User: The target is barrier-to-autointegration factor 1: MSGNKEGPPTTSQKHRDFVSEPMGNRSVRDVPGIGPAHGRTLEEKGMPRADQMLGDYLKRGRDQGQFQDNLKNTTGANAKHQRDAYNGMKEWTDNNM

The starting antibody Fv, numbered sequentially along each chain, is: VH: EVQLVQSGAEVKKPGESLKISCKGSGYTFTDSIIGWVRQMPGKGLEWMGIIIVKFDFARYSPSFQGQVTISADKSITTAYLQWSSLKASDTAMYYCARTRMEGPSPAFYLWGQGTLVTVSS VL: DIVMTQTPLSSPVTLGQPASISCRSSQSIVLSLGFIRLSWLQQRPGQPPRLLIYEASNRASGVPDRFSGSGAGTDFTLKISRVEAEDVGVYYCMQNSGFPITFGGGTKVEIK

Structure prediction before any mutation:
Amino acid sequence: MSGNKEGPPTTSQKHRDFVSEPMGNRSVRDVPGIGPAHGRTLEEKGMPRADQMLGDYLKRGRDQGQFQDNLKNTTGANAKHQRDAYNGMKEWTDNNM
Amino acid sequence: EVQLVQSGAEVKKPGESLKISCKGSGYTFTDSIIGWVRQMPGKGLEWMGIIIVKFDFARYSPSFQGQVTISADKSITTAYLQWSSLKASDTAMYYCARTRMEGPSPAFYLWGQGTLVTVSS
Amino acid sequence: DIVMTQTPLSSPVTLGQPASISCRSSQSIVLSLGFIRLSWLQQRPGQPPRLLIYEASNRASGVPDRFSGSGAGTDFTLKISRVEAEDVGVYYCMQNSGFPITFGGGTKVEIK
Repeated sequence: MSGNKEGPPTTSQKHRDFVSEPMGNRSVRDVPGIGPAHGRTLEEKGMPRADQMLGDYLKRGRDQGQFQDNLKNTTGANAKHQRDAYNGMKEWTDNNM
Repeated sequence: EVQLVQSGAEVKKPGESLKISCKGSGYTFTDSIIGWVRQMPGKGLEWMGIIIVKFDFARYSPSFQGQVTISADKSITTAYLQWSSLKASDTAMYYCARTRMEGPSPAFYLWGQGTLVTVSS
Repeated sequence: DIVMTQTPLSSPVTLGQPASISCRSSQSIVLSLGFIRLSWLQQRPGQPPRLLIYEASNRASGVPDRFSGSGAGTDFTLKISRVEAEDVGVYYCMQNSGFPITFGGGTKVEIK
């Protein structure tokens, strides 16, 4: 299936898919900006699910810098991937919370 | 049946501690954000704070920060509102309310019956 | 804090006649994705609050269609097309777009 859902102009299909559906038991690998290598690292560090990353985001007061710094320190993600994950969490919470 | 059942009315003296409860049933408790609302006699509604049950994470409105503690016990599907030292000005009706954490749902669609707290010497 | 201002404070109404309640927020309560974080609650005498309307215009489960909500940006309205005796009570608007969550001051609907 192809096609772009409505969203910010620079968002990926992964982003659009993530923010448009309930989080449920979705893998942390479904979070925008989280690829196989970083997803594996997060799983190994006890964060296999997207809702656990949501919990981290909320506990940091939805603060962009703190969230992105933690992701960088945990996985080594670059600035773009850090921002993609933050934007995913922000838009998902806007849609669902 | 989906419901929130609150503990019974309380009559206390200033300086005493108190913990009131809000027991949920008929839904997955960890899929809950439970909020607490104060209604002083003859007055409107005030949000005190919320707890995100899955993460055991409480957040307080600024005027209530440091005045109360919000907590939950997942094993008995119950949220709590707690004072360490009551004041006469804490005399009010207290409601709990629930919204789902997961999935789309109406915000705070479910309310408890209320707990009347009277604090007098 | 986002201040929610309701008018009127009291709305005496003849049975079967319409009632209209206004709620104005001190800043936009529309999120960047267009969601409107405005709810209306009903509190009948001696009862807990009950959700009537969410997202400005959607009726909650079990709410009669004589209740309707509208509005955008900062200006919102709850209408009761034909007031019934059971509609007596206090109505509150509530925003959950910003923390802390805040209520309007309430509008008492009563039969004259």

Model: Every structure and binding outcome here is predicted by computation rather than measured.

User: The first trial pairs heavy F55N with heavy F57N in CDR-H2. How does it fare?

Model: It ranks worse, so the start remains the working design. Two aromatic side chains become small polar amides, but neither version docks reliably on the target, so contacts cannot explain the difference.

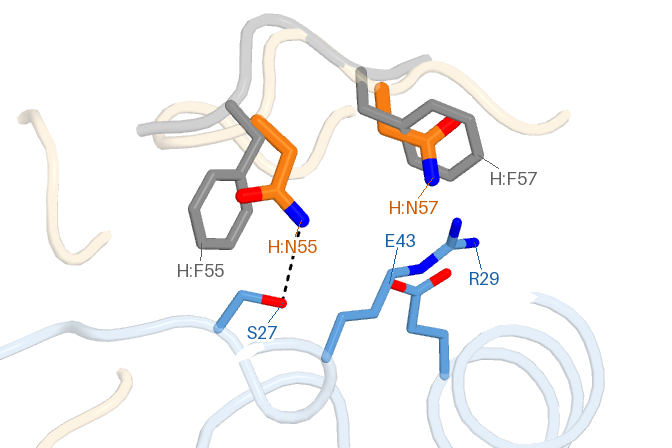
Heavy F55N and F57N near target S27, R29 and E43, with the old binder overlaid on the new pose, old side chains gray, new ones orange and target residues blue. The close-ups each come from a single predicted structure, whose polar contacts are dashed; the text counts only contacts that most of the models share.

User: What about light L31T, in CDR-L1?

Model: This mutation is predicted to boost binding greatly, and it enters the working design. The antibody now adopts a well-defined pose, with light T31 resting against target N95 and hydrogen bonding to it. Leucine's side chain cannot bond to an amide, so threonine's compact shape and hydroxyl plausibly help anchor the loop.

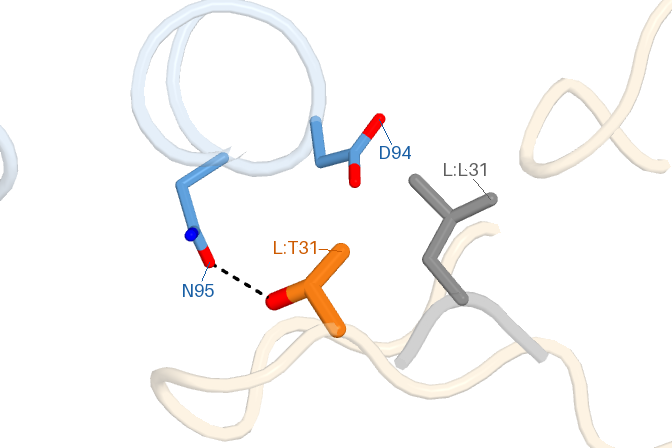
Light L31T with target D94 and N95.

User: In the same loop, what do light L33K and F35L do?

Model: The pair ranks far worse and is dropped. Light L33 lies against target V19, S20 and N95 and bonds to N95 through its backbone, whereas lysine only grazes S20 and N95. Light F35 also leans on target N95, which leucine hardly reaches. Both positions lose contact, so neither alone can be blamed.

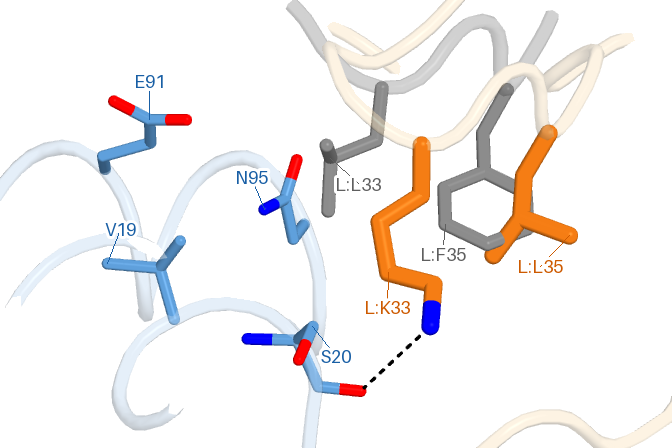
Light L33K and F35L with target V19, S20, E91 and N95.

User: And light T31V with light F35W?

Model: The calculation disfavors them, leaving the working design as it is. Valine contacts target D94 and N95 but lacks threonine's hydrogen bond, and the bulkier tryptophan only brushes N95. Elsewhere, heavy M101 gains contact with target M97, while heavy E102 loses its bond to the target G24 backbone and light L33 leaves target V19. The added packing apparently fails to cover the losses.

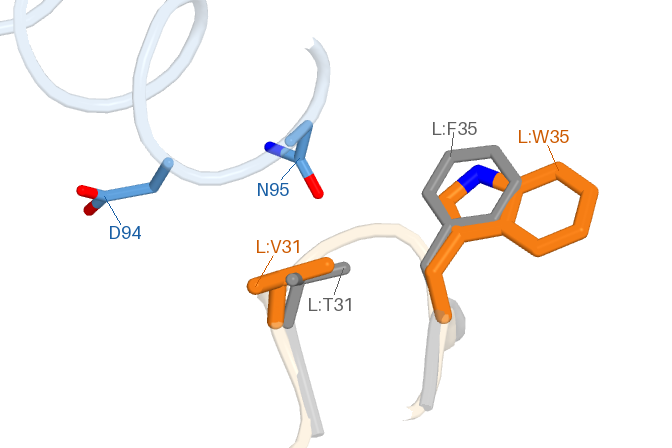
Light T31V and F35W with target D94 and N95.

User: How does light R37Q, also in CDR-L1, compare?

Model: It is predicted to diminish binding sharply, so arginine stays. Light R37 hydrogen bonds to the backbone of target D94, N95 and M97, at the end of the chain. Glutamine keeps only the D94 bond, and light L33 loses both its contact with target V19 and its backbone bond to N95. Arginine's reach and multiple donor groups probably secure this whole stretch.

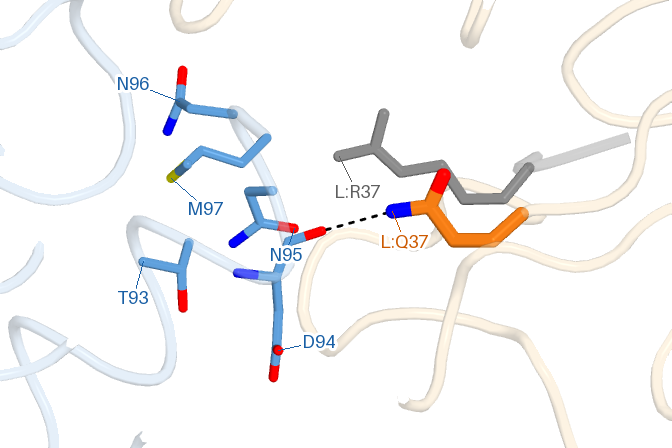
Light R37Q with target T93 through M97.

User: What happens with heavy E102R, in CDR-H3?

Model: That ranks far worse and is not kept. Heavy E102 hydrogen bonds to the backbone of target M23 and G24 and sits against M23 and W92, while arginine makes no lasting contact. A carboxylate accepts bonds from backbone NH groups, a role that a longer, positively charged donor is unlikely to fill.

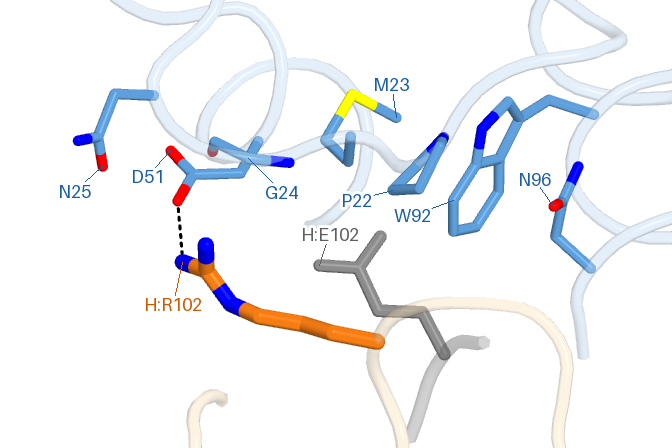
Heavy E102R with target M23, G24, W92 and nearby residues.

User: Suppose heavy R59Q, in CDR-H2, is combined with light T31H.

Model: The combination is strongly disfavored and set aside. Heavy R59 sits near the like charge of target R62, and glutamine replaces that pairing with a hydrogen bond. Light H31 still touches and bonds to target N95, although light L33 loses its backbone bond there. The larger ring may shift the loop, but the contacts do not readily explain so large a drop.

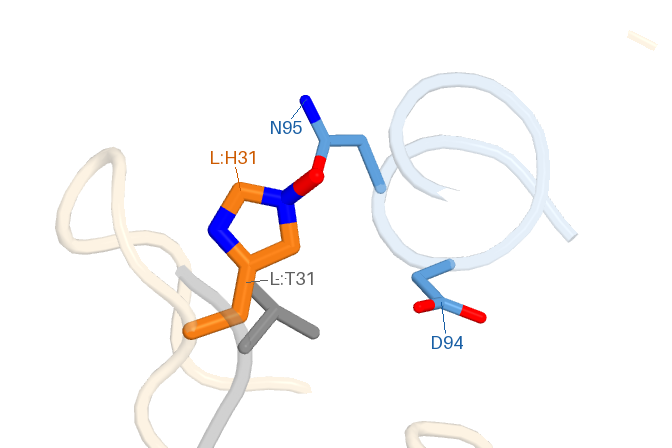
Light T31H with target D94 and N95.

User: What does the calculation make of light R37M?

Model: It ranks far worse, and light R37 is retained. The complex no longer has a dependable arrangement. Methionine is long and flexible but cannot donate arginine's bonds to the backbone of target D94, N95 and M97. Together with the glutamine result, this suggests that both reach and hydrogen bond donors matter.

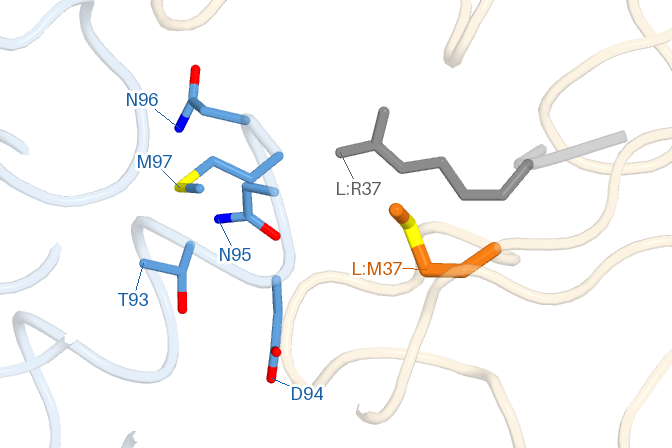
Light R37M with target T93 through M97.

User: How about heavy F55L with light L33V?

Model: Predicted binding diminishes steeply, so neither is adopted. In the working design, heavy F55 covers a helical patch of target D51, L54, G55 and L58, and light L33 meets target V19, S20 and N95. The variant cannot be placed with confidence. Both replacements are hydrophobic but smaller, so size or shape probably matters at one or both sites.

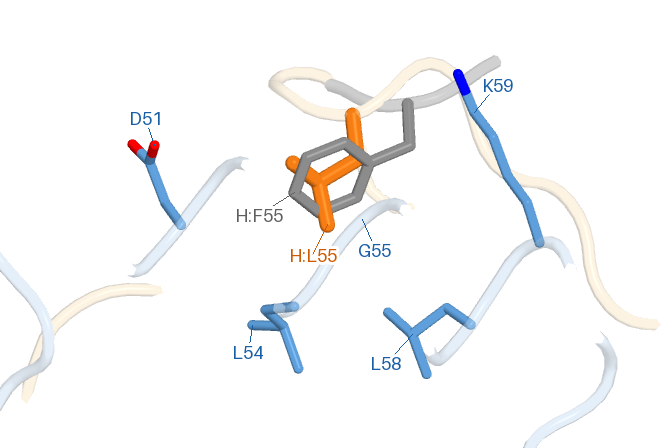
Heavy F55L with target D51, L54, G55, L58 and K59.

User: And light S32T together with light L33T?

Model: This trial also ranks far worse, and the working design stands. Light S32 hydrogen bonds to target E91 and N95, beside the contacts of light L33, but with the threonines no clear binding mode emerges. Branching next to the backbone might crowd the loop, or leucine's packing may be missed; the trial cannot separate these ideas.

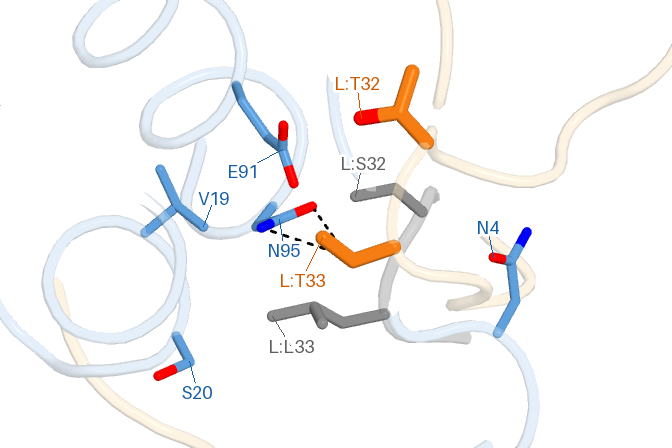
Light S32T and L33T with target V19, S20, E91 and N95.

User: What does heavy R59H do alone?

Model: The ranking is essentially unchanged, so heavy R59 remains. Histidine removes the close approach of like charges at target R62 but finds no stable contact itself. Light F99 gains contact with target R62, while light L33 loses target V19. Either the repulsion costs little or these shifts offset its relief.

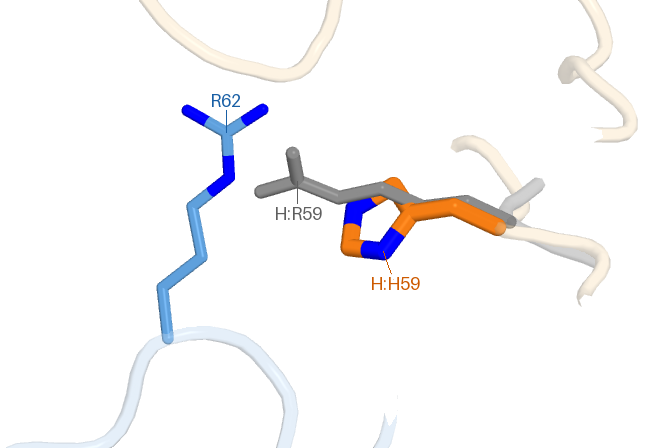
Heavy R59H with target R62.

User: What follows from heavy F55D plus light L33R?

Model: The calculation heavily disfavors the pair, which is discarded. No trustworthy pose remains. Heavy F55 and light L33 both cover partly hydrophobic surfaces, around target L54 and V19 respectively, and burying a charge there is probably costly. Aspartate might also repel target D51.

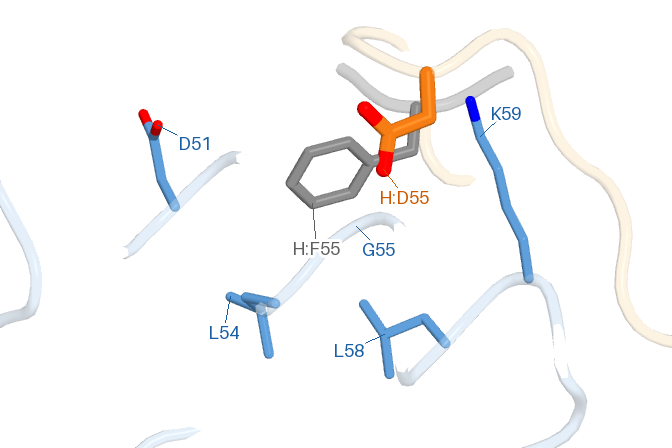
Heavy F55D, with the variant overlaid on the earlier design's pose, beside target D51, L54, G55 and L58.

User: Take light T31V with light F99L, in CDR-L3.

Model: That ranks worse and is not carried forward. Valine touches target N95 without the hydrogen bond, and light L99 just skims target R62, where phenylalanine has no consistent contact. Light S32 gains a backbone bond to target N95, but light L33, F35 and R37 lose their links to target V19, N95 and D94, respectively. Both trials containing light T31V point to a useful hydroxyl, though neither isolates it.

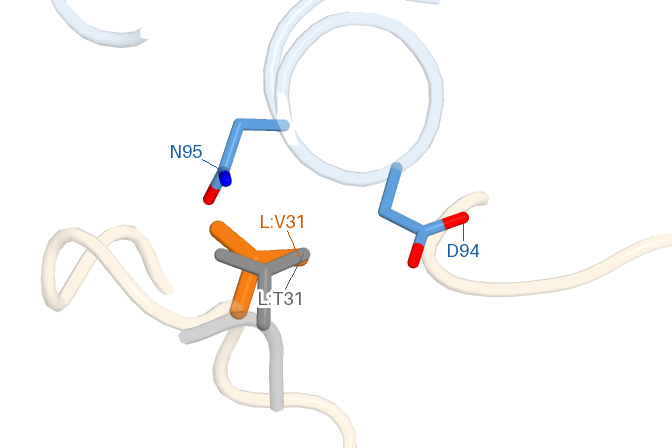
Light T31V with target D94 and N95.

User: Where does heavy E102H land?

Model: It ranks far worse, so glutamate stays. The antibody has no settled position on the target. With both histidine and arginine disfavored, the likely requirement is glutamate's ability to accept hydrogen bonds from the backbone around target M23.

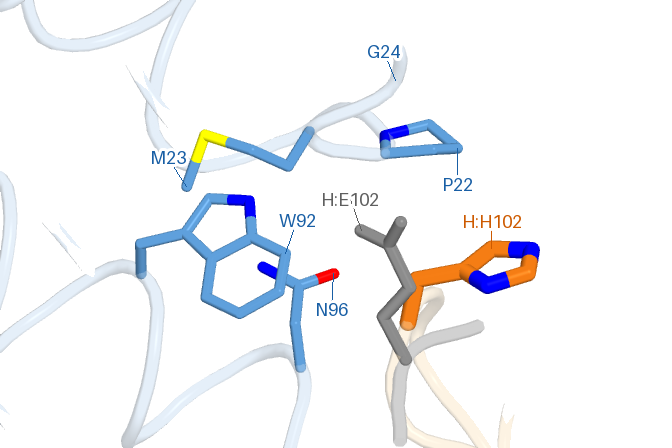
Heavy E102H with target P22, M23, G24, W92 and N96.

User: What about heavy I33M, in CDR-H1, with light F35R?

Model: The pair is predicted to boost binding, and both join the working design. Heavy I33 scarcely reaches target M97, whereas the longer methionine nestles against it. Light R35 trades phenylalanine's packing on target N95 for hydrogen bonds to the N95 backbone and to N96. Heavy M101 and P106 also close around target M97, and heavy R59 meets target R62. A fuller grip on the target's C-terminus may explain the gain, though the credit cannot be divided.

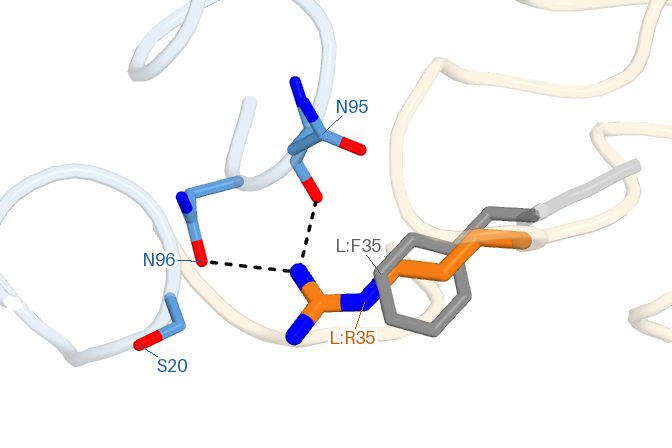
Light F35R with target S20, N95 and N96.

User: How does heavy F57V fare?

Model: The calculation favors it, and the working design now includes it. Valine keeps phenylalanine's contacts with target L58 and K59, and heavy I52 newly meets target L58. The smaller hydrophobic side chain may let CDR-H2 settle more snugly against this helix.

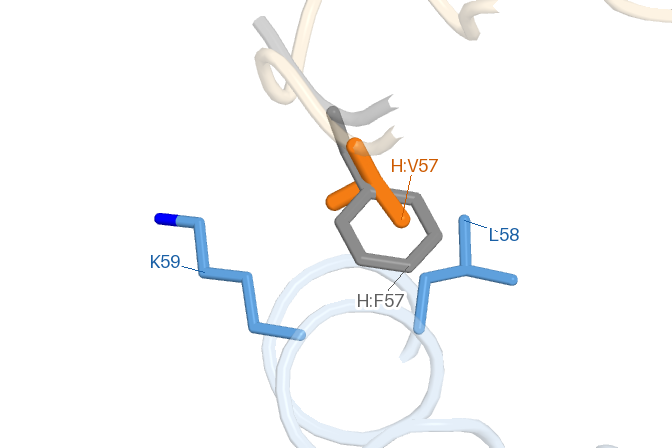
Heavy F57V with target L58 and K59.

User: And heavy P106M, in CDR-H3?

Model: It ranks about level, so proline is kept. Heavy P106 touches target M97, and methionine extends that contact to N95 and N96. The broader contact brings no evident benefit, perhaps because losing proline's rigidity offsets it.

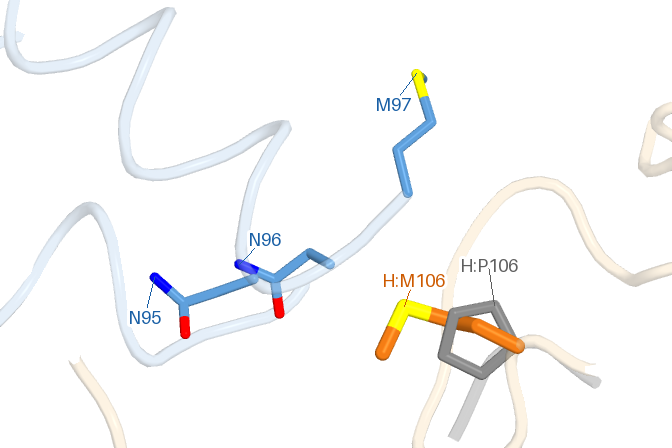
Heavy P106M with target N95, N96 and M97.

User: What comes of heavy F55V with light R35Y?

Model: They are predicted to diminish binding greatly, and neither is kept. Valine contacts target D51 and G55 but misses L54 and L58. Tyrosine rests on target N95 without arginine's hydrogen bonds. Heavy K54 and E102 gain bonds to the target G24 backbone, yet heavy M101 and light R37 let go of target M97, and light L33 leaves target V19. Either mutation could drive the decline.

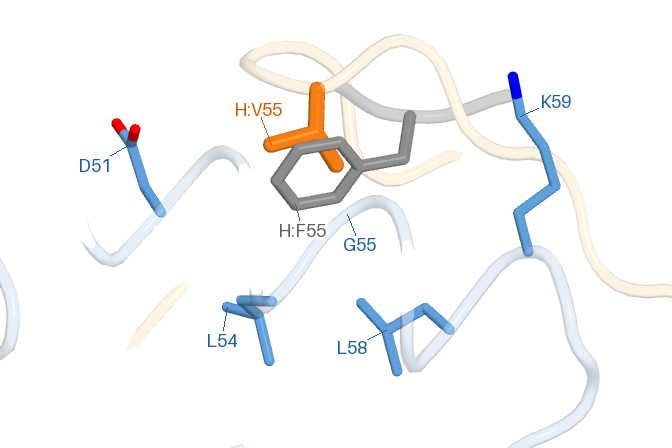
Heavy F55V with target D51, L54, G55, L58 and K59.

User: Which design ranks best overall, and what does this target want from a binder?

Model: The best carries heavy I33M and F57V with light L31T and F35R. It ranks far better than the start and has a confidently predicted interface.

Its sequence is: VH: EVQLVQSGAEVKKPGESLKISCKGSGYTFTDSMIGWVRQMPGKGLEWMGIIIVKFDVARYSPSFQGQVTISADKSITTAYLQWSSLKASDTAMYYCARTRMEGPSPAFYLWGQGTLVTVSS VL: DIVMTQTPLSSPVTLGQPASISCRSSQSIVTSLGRIRLSWLQQRPGQPPRLLIYEASNRASGVPDRFSGSGAGTDFTLKISRVEAEDVGVYYCMQNSGFPITFGGGTKVEIK

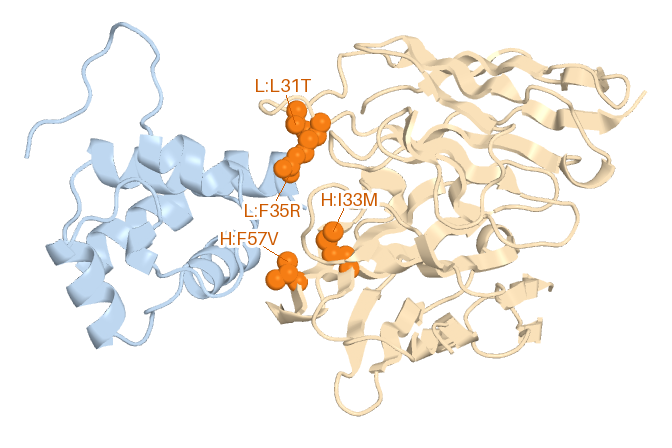
The whole final complex, with the target pale blue, the binder pale orange and side chains that differ from the start as orange spheres.

The predictions favor a hydrogen bond network around the target's C-terminal residues. Small hydroxyl side chains at light T31 and S32 engage target N95, with light S32 also reaching target E91. Long donors at light R35 and R37 bond to the stretch from target D94 to M97, and heavy G103 pairs backbone to backbone with target N96. Beside this network, light L33 covers target V19 and S20, while nonpolar heavy M33, M101 and P106 surround target M97.

On the helix spanning target D51 to K59, the favored arrangement is an aromatic ring at heavy F55 with smaller hydrophobic neighbors at heavy I52 and V57, plus a salt bridge from heavy K54 to target D51. The backbone at target M23 appears to want an acceptor, supplied by heavy E102. Heavy R59 and P106 each tolerate the one replacement tried alone.

The predictions argue most directly against replacing light R37 or heavy E102, or returning light T31 to leucine. Paired mutations also caution against smaller or charged side chains at heavy F55 and light L33.